The target is a DUF3052 domain-containing protein from Actinomycetota.

Target sequence: MSVISKLQIKPGQSVVVLGKPDDVQLEIEAAGDAAAADAVLAFVTTSGDLLGTDAQAALAAARRDALAWVAYPKGGKLGTDLNRDTLAAALSERGVRPVRQVAIDDTWSALRFRPGD

Starting nanobody, numbered sequentially along the chain: QVQLQESGGGLVQAGGSLRLSCTTSGFTSSRGLLSWFRQAPGEEREFVGEILWFAPVTRYADSVKGRFTISRDNAKNTFYLQMNSLKTEDTAVYYCARENWSLGATRADGYDPWGQGTQVTVSS

Predicted structure:
Amino acid sequence: MSVISKLQIKPGQSVVVLGKPDDVQLEIEAAGDAAAADAVLAFVTTSGDLLGTDAQAALAAARRDALAWVAYPKGGKLGTDLNRDTLAAALSERGVRPVRQVAIDDTWSALRFRPGD
Amino acid sequence: QVQLQESGGGLVQAGGSLRLSCTTSGFTSSRGLLSWFRQAPGEEREFVGEILWFAPVTRYADSVKGRFTISRDNAKNTFYLQMNSLKTEDTAVYYCARENWSLGATRADGYDPWGQGTQVTVSS
Repeated sequence: MSVISKLQIKPGQSVVVLGKPDDVQLEIEAAGDAAAADAVLAFVTTSGDLLGTDAQAALAAARRDALAWVAYPKGGKLGTDLNRDTLAAALSERGVRPVRQVAIDDTWSALRFRPGD
Repeated sequence: QVQLQESGGGLVQAGGSLRLSCTTSGFTSSRGLLSWFRQAPGEEREFVGEILWFAPVTRYADSVKGRFTISRDNAKNTFYLQMNSLKTEDTAVYYCARENWSLGATRADGYDPWGQGTQVTVSS
């Protein structure tokens, strides 16, 4: 199953990808303004990155109930202090809730957020 | 309603330390970032640093990294700004403020409420 299909992105939807490392291969033609995109995928490496601009764009997308994904390194790779539970807990403080997790590749997982309760 | 009040400001010599407090009150289920800002006379309000209410995730302005530390005491509903190695350019009124996404994604500042501020004066 393709990464696009795992991310629930349908044909014709606009996608913005933020903070993607050069060595991550996505077959996604990303373009446009994150504030208006149908899908936002933001890559974060450490908990400090959750307070940055890329994560903020994903949070804004989640709050308007667009397809909002935050990717993080698996199993402590890349020196991350994040895991699924700590990422979910931190972002849940900011008006969103986690709803789904998928693997992007051997290094990265992504967690989808929707508006919080 | 959530209310914020700063305290702990005062006069301190350069190289000294000071700890500010931001006490929160009101409905405590509110979430988001708690941020410290400062404003010197004749200048715009400047971001200092921020922390999540529960998770120990922080961010600091470059001008204060390594000198300032934000922490919290959940039992006291209080957030702290520990300021070490103070310089005369740190002289300002310091404010705490809370991220408020309920104002909608289009609010430019995204912070409400703000505290009333506490004066920090660093003398040479």

All structures and binding effects described here are computed, and none is measured.

The first design combines A55D+E99H in the binder. A55 in CDR2 touches target A90 and hydrogen-bonds through its backbone to target E93, while E99 in CDR3 forms salt bridges with target R63 and R94. Computed binding goes down sharply from the start, and no reliable pose emerges. Lost salt bridges or a new negative charge near target E93 could each be responsible.

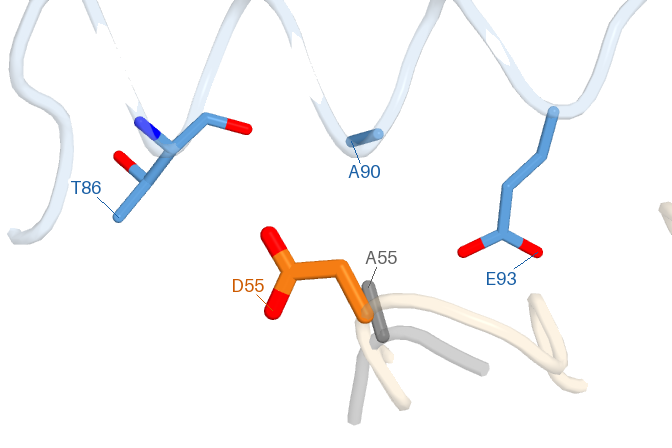
A55D overlaid on the earlier pose, with the old side chain gray, the new one orange and target T86, A90 and E93 blue. These views use one predicted model apiece and draw its polar contacts as dashes; the text goes by what most predictions agree on, which may be fewer bonds.

G32I replaces a CDR1 glycine whose backbone hydrogen-bonds to that of target E93. The design is predicted to bind far worse than the start. Its placement is uncertain, but a branched side chain may obstruct this close approach of the backbones.

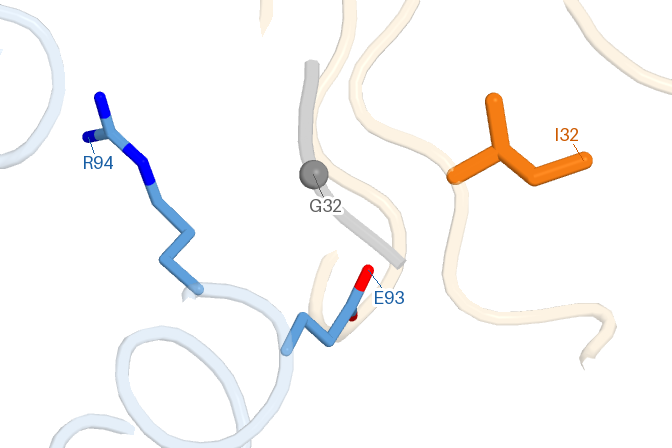
G32I overlaid on the earlier pose, beside target E93 and R94.

R31F changes the neighboring arginine, which rests against target E93. It is far inferior to the start by the score and has no dependable pose. Phenylalanine gives up a positive charge that plausibly suits the glutamate.

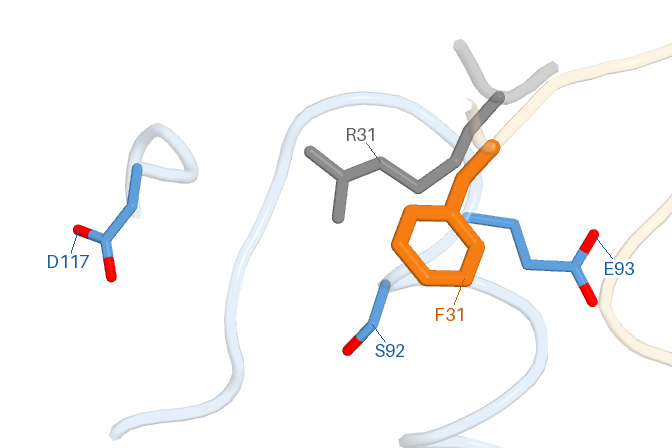
R31F overlaid on the earlier pose, with target S92, E93 and D117.

R31H puts histidine at the same contact with target E93. Computed binding falls far below that of the start, with the pose unresolved. Histidine is polar but shorter and mostly neutral, which suggests that arginine's reach or charge matters.

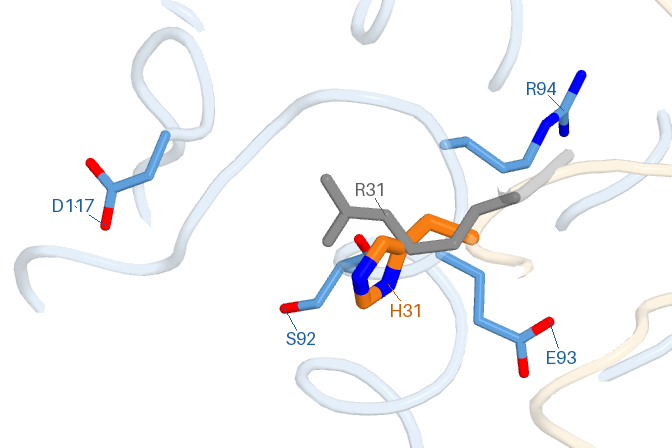
R31H overlaid on the earlier pose, near target S92, E93, R94 and D117.

R31G+A55V alters two binder residues that contact target E93, with A55 also meeting target A90. The pair is predicted to bind much worse than the start and cannot be placed reliably. Losing the arginine may be enough, though the valine's share is unknown.

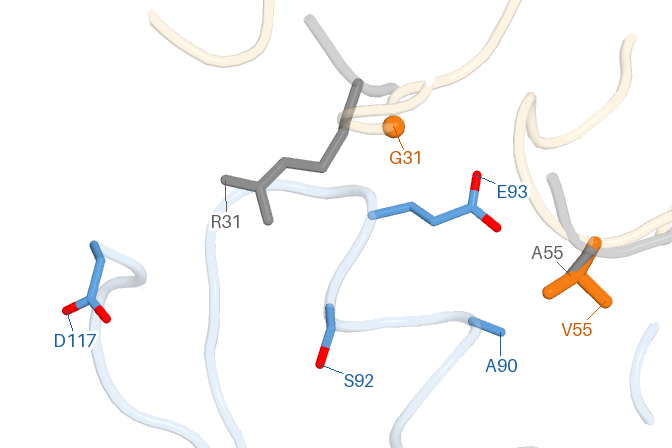
R31G+A55V overlaid on the earlier pose, with target A90, S92, E93 and D117.

E99S changes only the glutamate that pairs with target R63 and R94. Against the start, computed binding goes down steeply. No trustworthy pose results, probably because a short, neutral serine cannot replace the salt bridges.

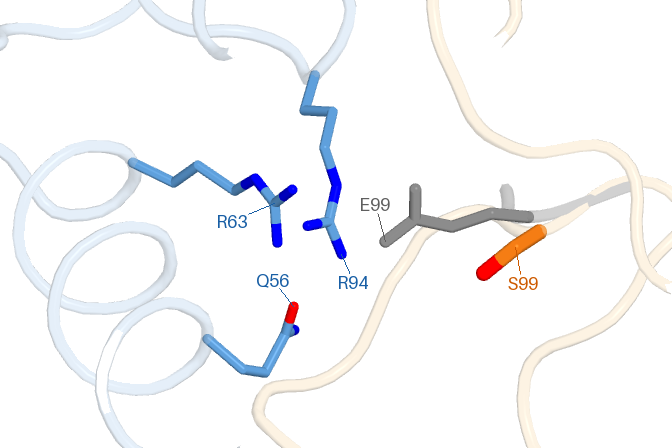
E99S overlaid on the earlier pose, near target Q56, R63 and R94.

L52Y replaces a CDR2 leucine lying against target A90, E93 and R94. By the score it is far inferior to the start, and its binding geometry is unclear. The tyrosine ring may be too large for this spot on the target helix.

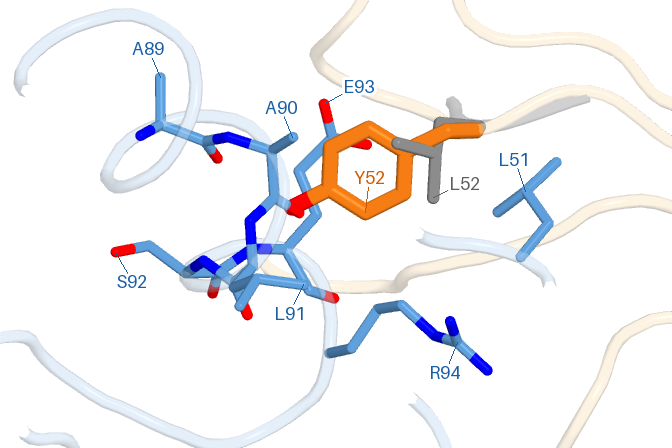
L52Y overlaid on the earlier pose, with target L51 and A89 through R94.

In L33V+A55V, the original CDR1 leucine touches target L51 and R94, and the alanine meets target A90 and E93. The design is predicted to bind worse than the start. Valine at 33 may fall short of the leucine's partners, but the pose is uncertain and neither substitution is tested alone.

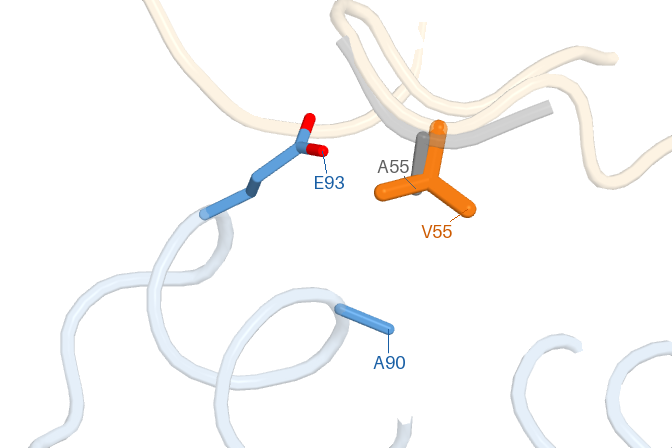
A55V with target A90 and E93.

F54L changes a CDR2 residue that leans on target E93 and hydrogen-bonds to it through the backbone. Computed binding goes up greatly, making this the best design so far, and F54L is carried forward. Leucine keeps both contacts, while binder A55 loses its backbone bond to target E93. The contacts do not explain the gain, though a smaller, nonaromatic side chain may fit more easily.

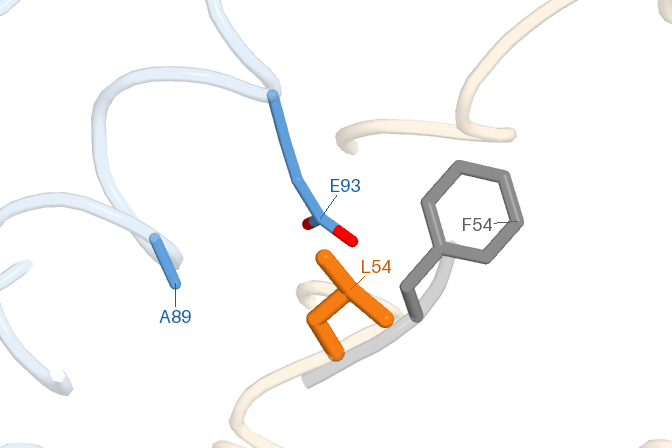
F54L with target A89 and E93.

E99R+W101F alters the binder's salt bridges to target R63 and R94, along with the CDR3 tryptophan covering those arginines and target G95. The result is far inferior by the score to the F54L design and lacks a reliable pose. An arginine facing two others is probably repelled, and the smaller ring's effect cannot be separated.

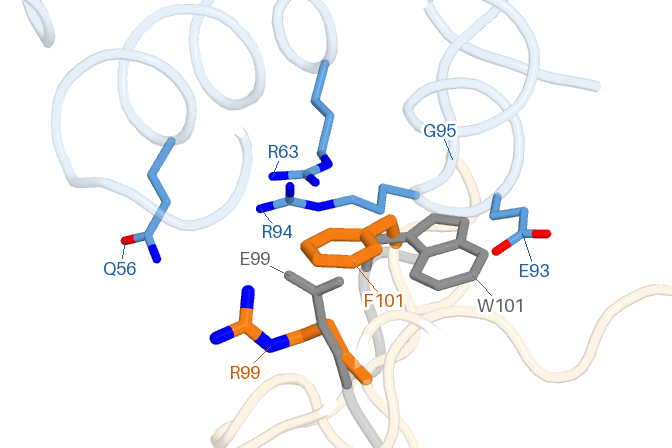
E99R+W101F with target Q56, R63, E93, R94 and G95.

In G32A+L54Y, the glycine being replaced only grazes target E93, while the leucine touches it and bonds to it through the backbone. Computed binding drops far below that of the best design so far. Binder A32 still grazes target E93, but Y54 lies on target A89 and A90 instead, and binder S30 no longer rests against E93. A looser hold on that glutamate may be the cost, through either substitution.

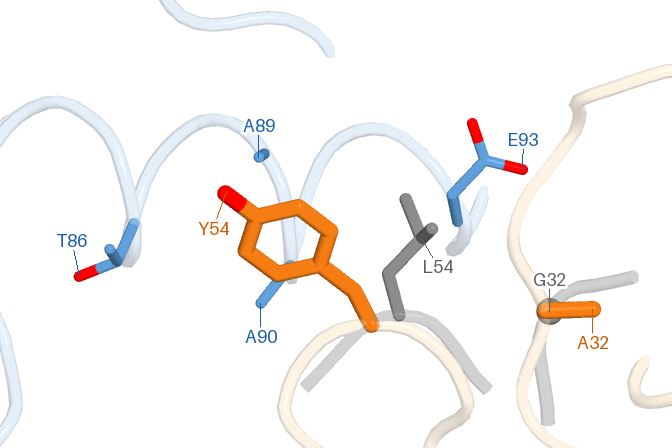
G32A+L54Y with target T86, A89, A90 and E93.

S30N replaces a CDR1 serine that touches and hydrogen-bonds to target E93. Computed binding is essentially unchanged, and the F54L design stays in place. The asparagine makes no lasting contact, but binder A55 regains its backbone bond to target E93, which may compensate.

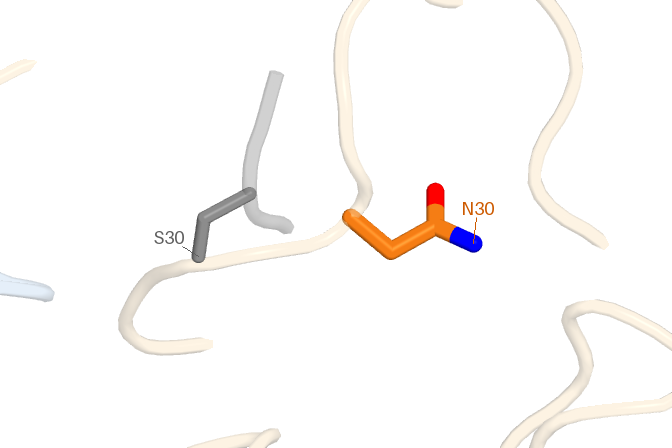
S30N with the old binder overlaid on the new pose and no target residue near enough to draw.

L52Q changes the leucine that now sits against target L51, E93 and R94. It is predicted to bind far worse than the best design so far, with no settled pose. Together with L52Y, this suggests a need for a nonpolar side chain of moderate size.

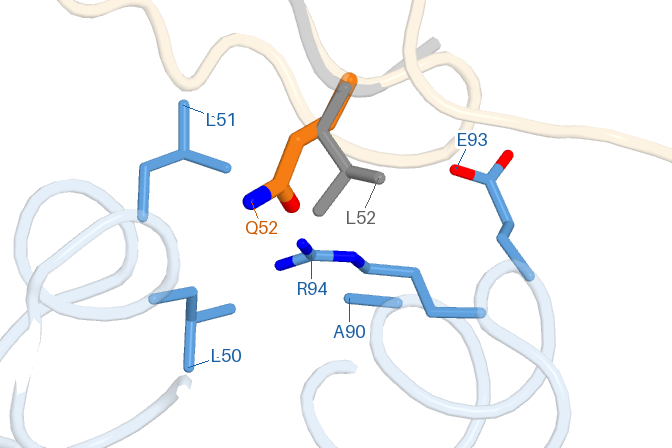
L52Q overlaid on the earlier pose, with target L50, L51, A90, E93 and R94.

L34F+S102R changes a CDR1 and a CDR3 residue, neither in steady contact with the target. The design is superior by the score to F54L alone, and both substitutions are carried forward. Binder R102 hydrogen-bonds to the backbone of target D117, while F34 makes no stable contact. Binder S30, L52 and W101 lose their packing against target E93, L51 and R63, respectively. Arginine's longer reach may explain the gain, but F34 could also help by shaping the binder.

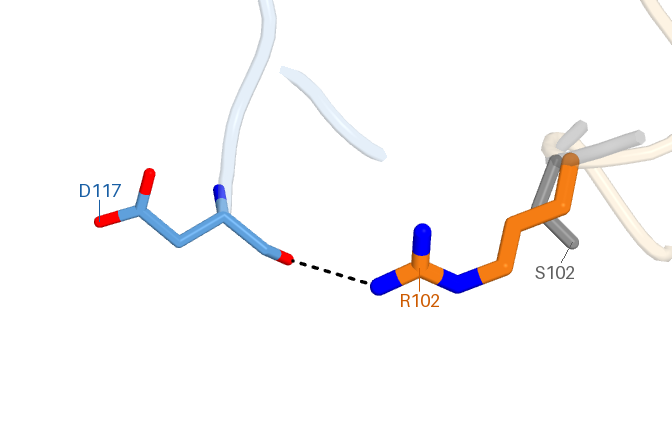
S102R with target D117.

L33I+E99Y replaces the leucine touching target L51 and the glutamate paired with target R63 and R94. Relative to the best design so far, computed binding goes down heavily. Binder I33 reaches target L51 and R94, whereas Y99 has no persistent partner, so the missing salt bridges are the likelier cause.

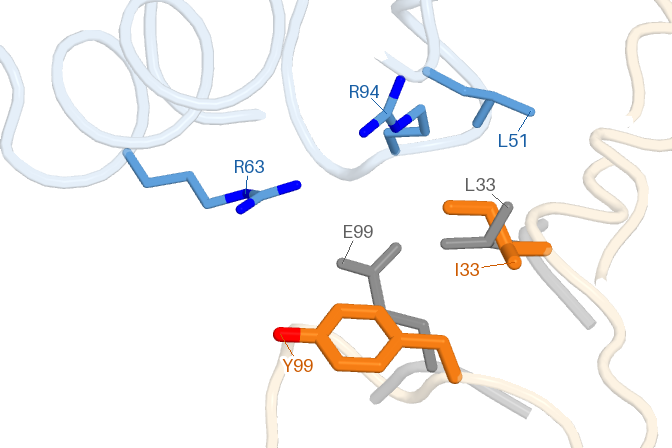
L33I+E99Y with target L51, R63 and R94.

R31H+W101Y changes an arginine that now only brushes target E93 and a tryptophan lying over target R94 and G95. It is inferior by the score to the best design so far. Binder H31 keeps the glancing contact, and Y101 touches target R63, R94 and G95, so the contacts leave the decline unexplained. The earlier result for R31H alone makes histidine a plausible contributor.

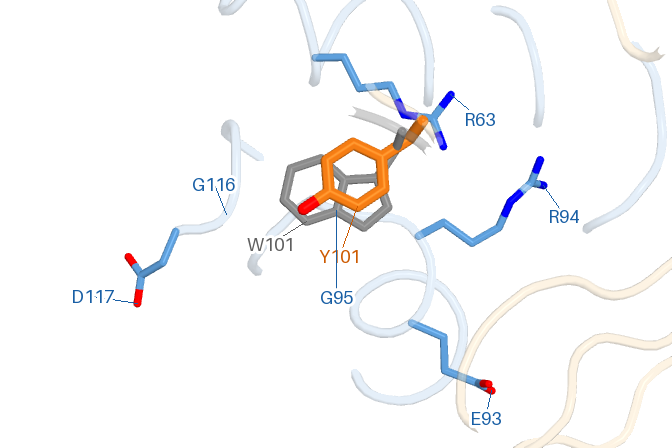
W101Y with target R63, E93, R94, G95, G116 and D117.

A55L+P56G replaces a CDR2 alanine in faint contact with target E93 and a proline with no steady partner. The design is predicted to bind better than the best so far, and both substitutions are kept. Binder L55 rests on target A90, while G56 makes no lasting contact. Elsewhere in the binder, R31 gains a backbone bond to target E93 as L54 loses its own and reaches target A89, and L52 trades target A90 and E93 for L51. Leucine may add nonpolar contact while glycine lets the loop resettle, but neither is isolated.

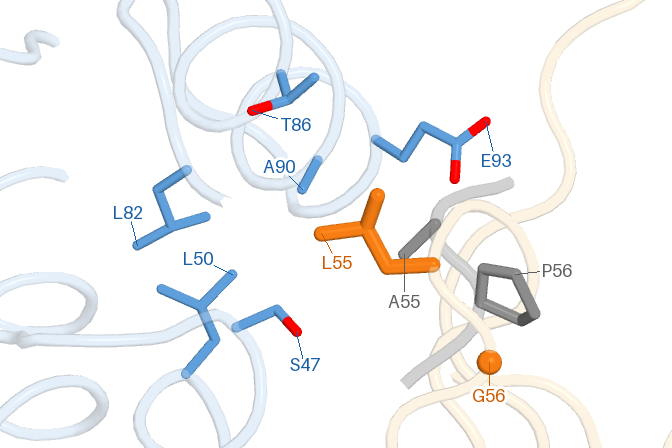
A55L+P56G with target S47, L50, L82, T86, A90 and E93.

The best design overall carries L34F+F54L+A55L+P56G+S102R. It is predicted to bind far better than the start, and its interface is modelled with confidence.

Final sequence: QVQLQESGGGLVQAGGSLRLSCTTSGFTSSRGLFSWFRQAPGEEREFVGEILWLLGVTRYADSVKGRFTISRDNAKNTFYLQMNSLKTEDTAVYYCARENWRLGATRADGYDPWGQGTQVTVSS

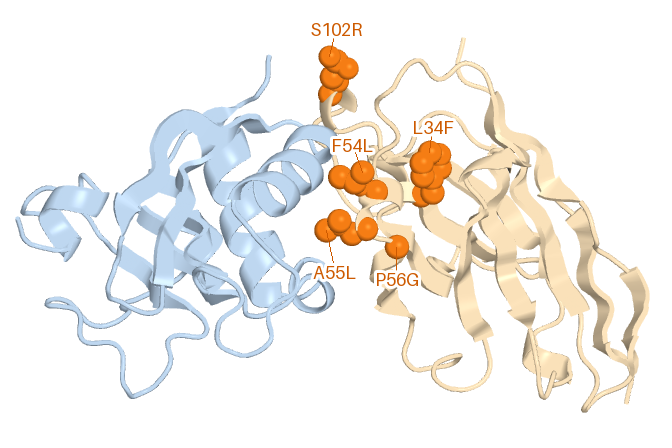
The final complex, with the target pale blue, the binder pale orange and side chains that differ from the start as orange spheres.

The predictions favor a binder with glutamate at 99 facing target R63 and R94, and every design with a neutral or positive residue there scores far worse. They also favor aliphatic side chains along the target helices: L33 and L52 against target L51 and R94, L54 against target A89 and A90, and L55, tested only with G56, against A90. Binder E50, V57 and R59 also surround target L51 but are never varied.

Near target E93, the preferred binder residues are R31 and G32, both bonding through the backbone. W101 over target R94 and G95 is favored, as is R102 with F34, although that evidence comes from paired substitutions and the bond from R102 to target D117 is not among the final contacts. The predictions argue against replacing R31, adding bulk at 32, placing tyrosine or glutamine at 52, or using an aromatic ring at 54.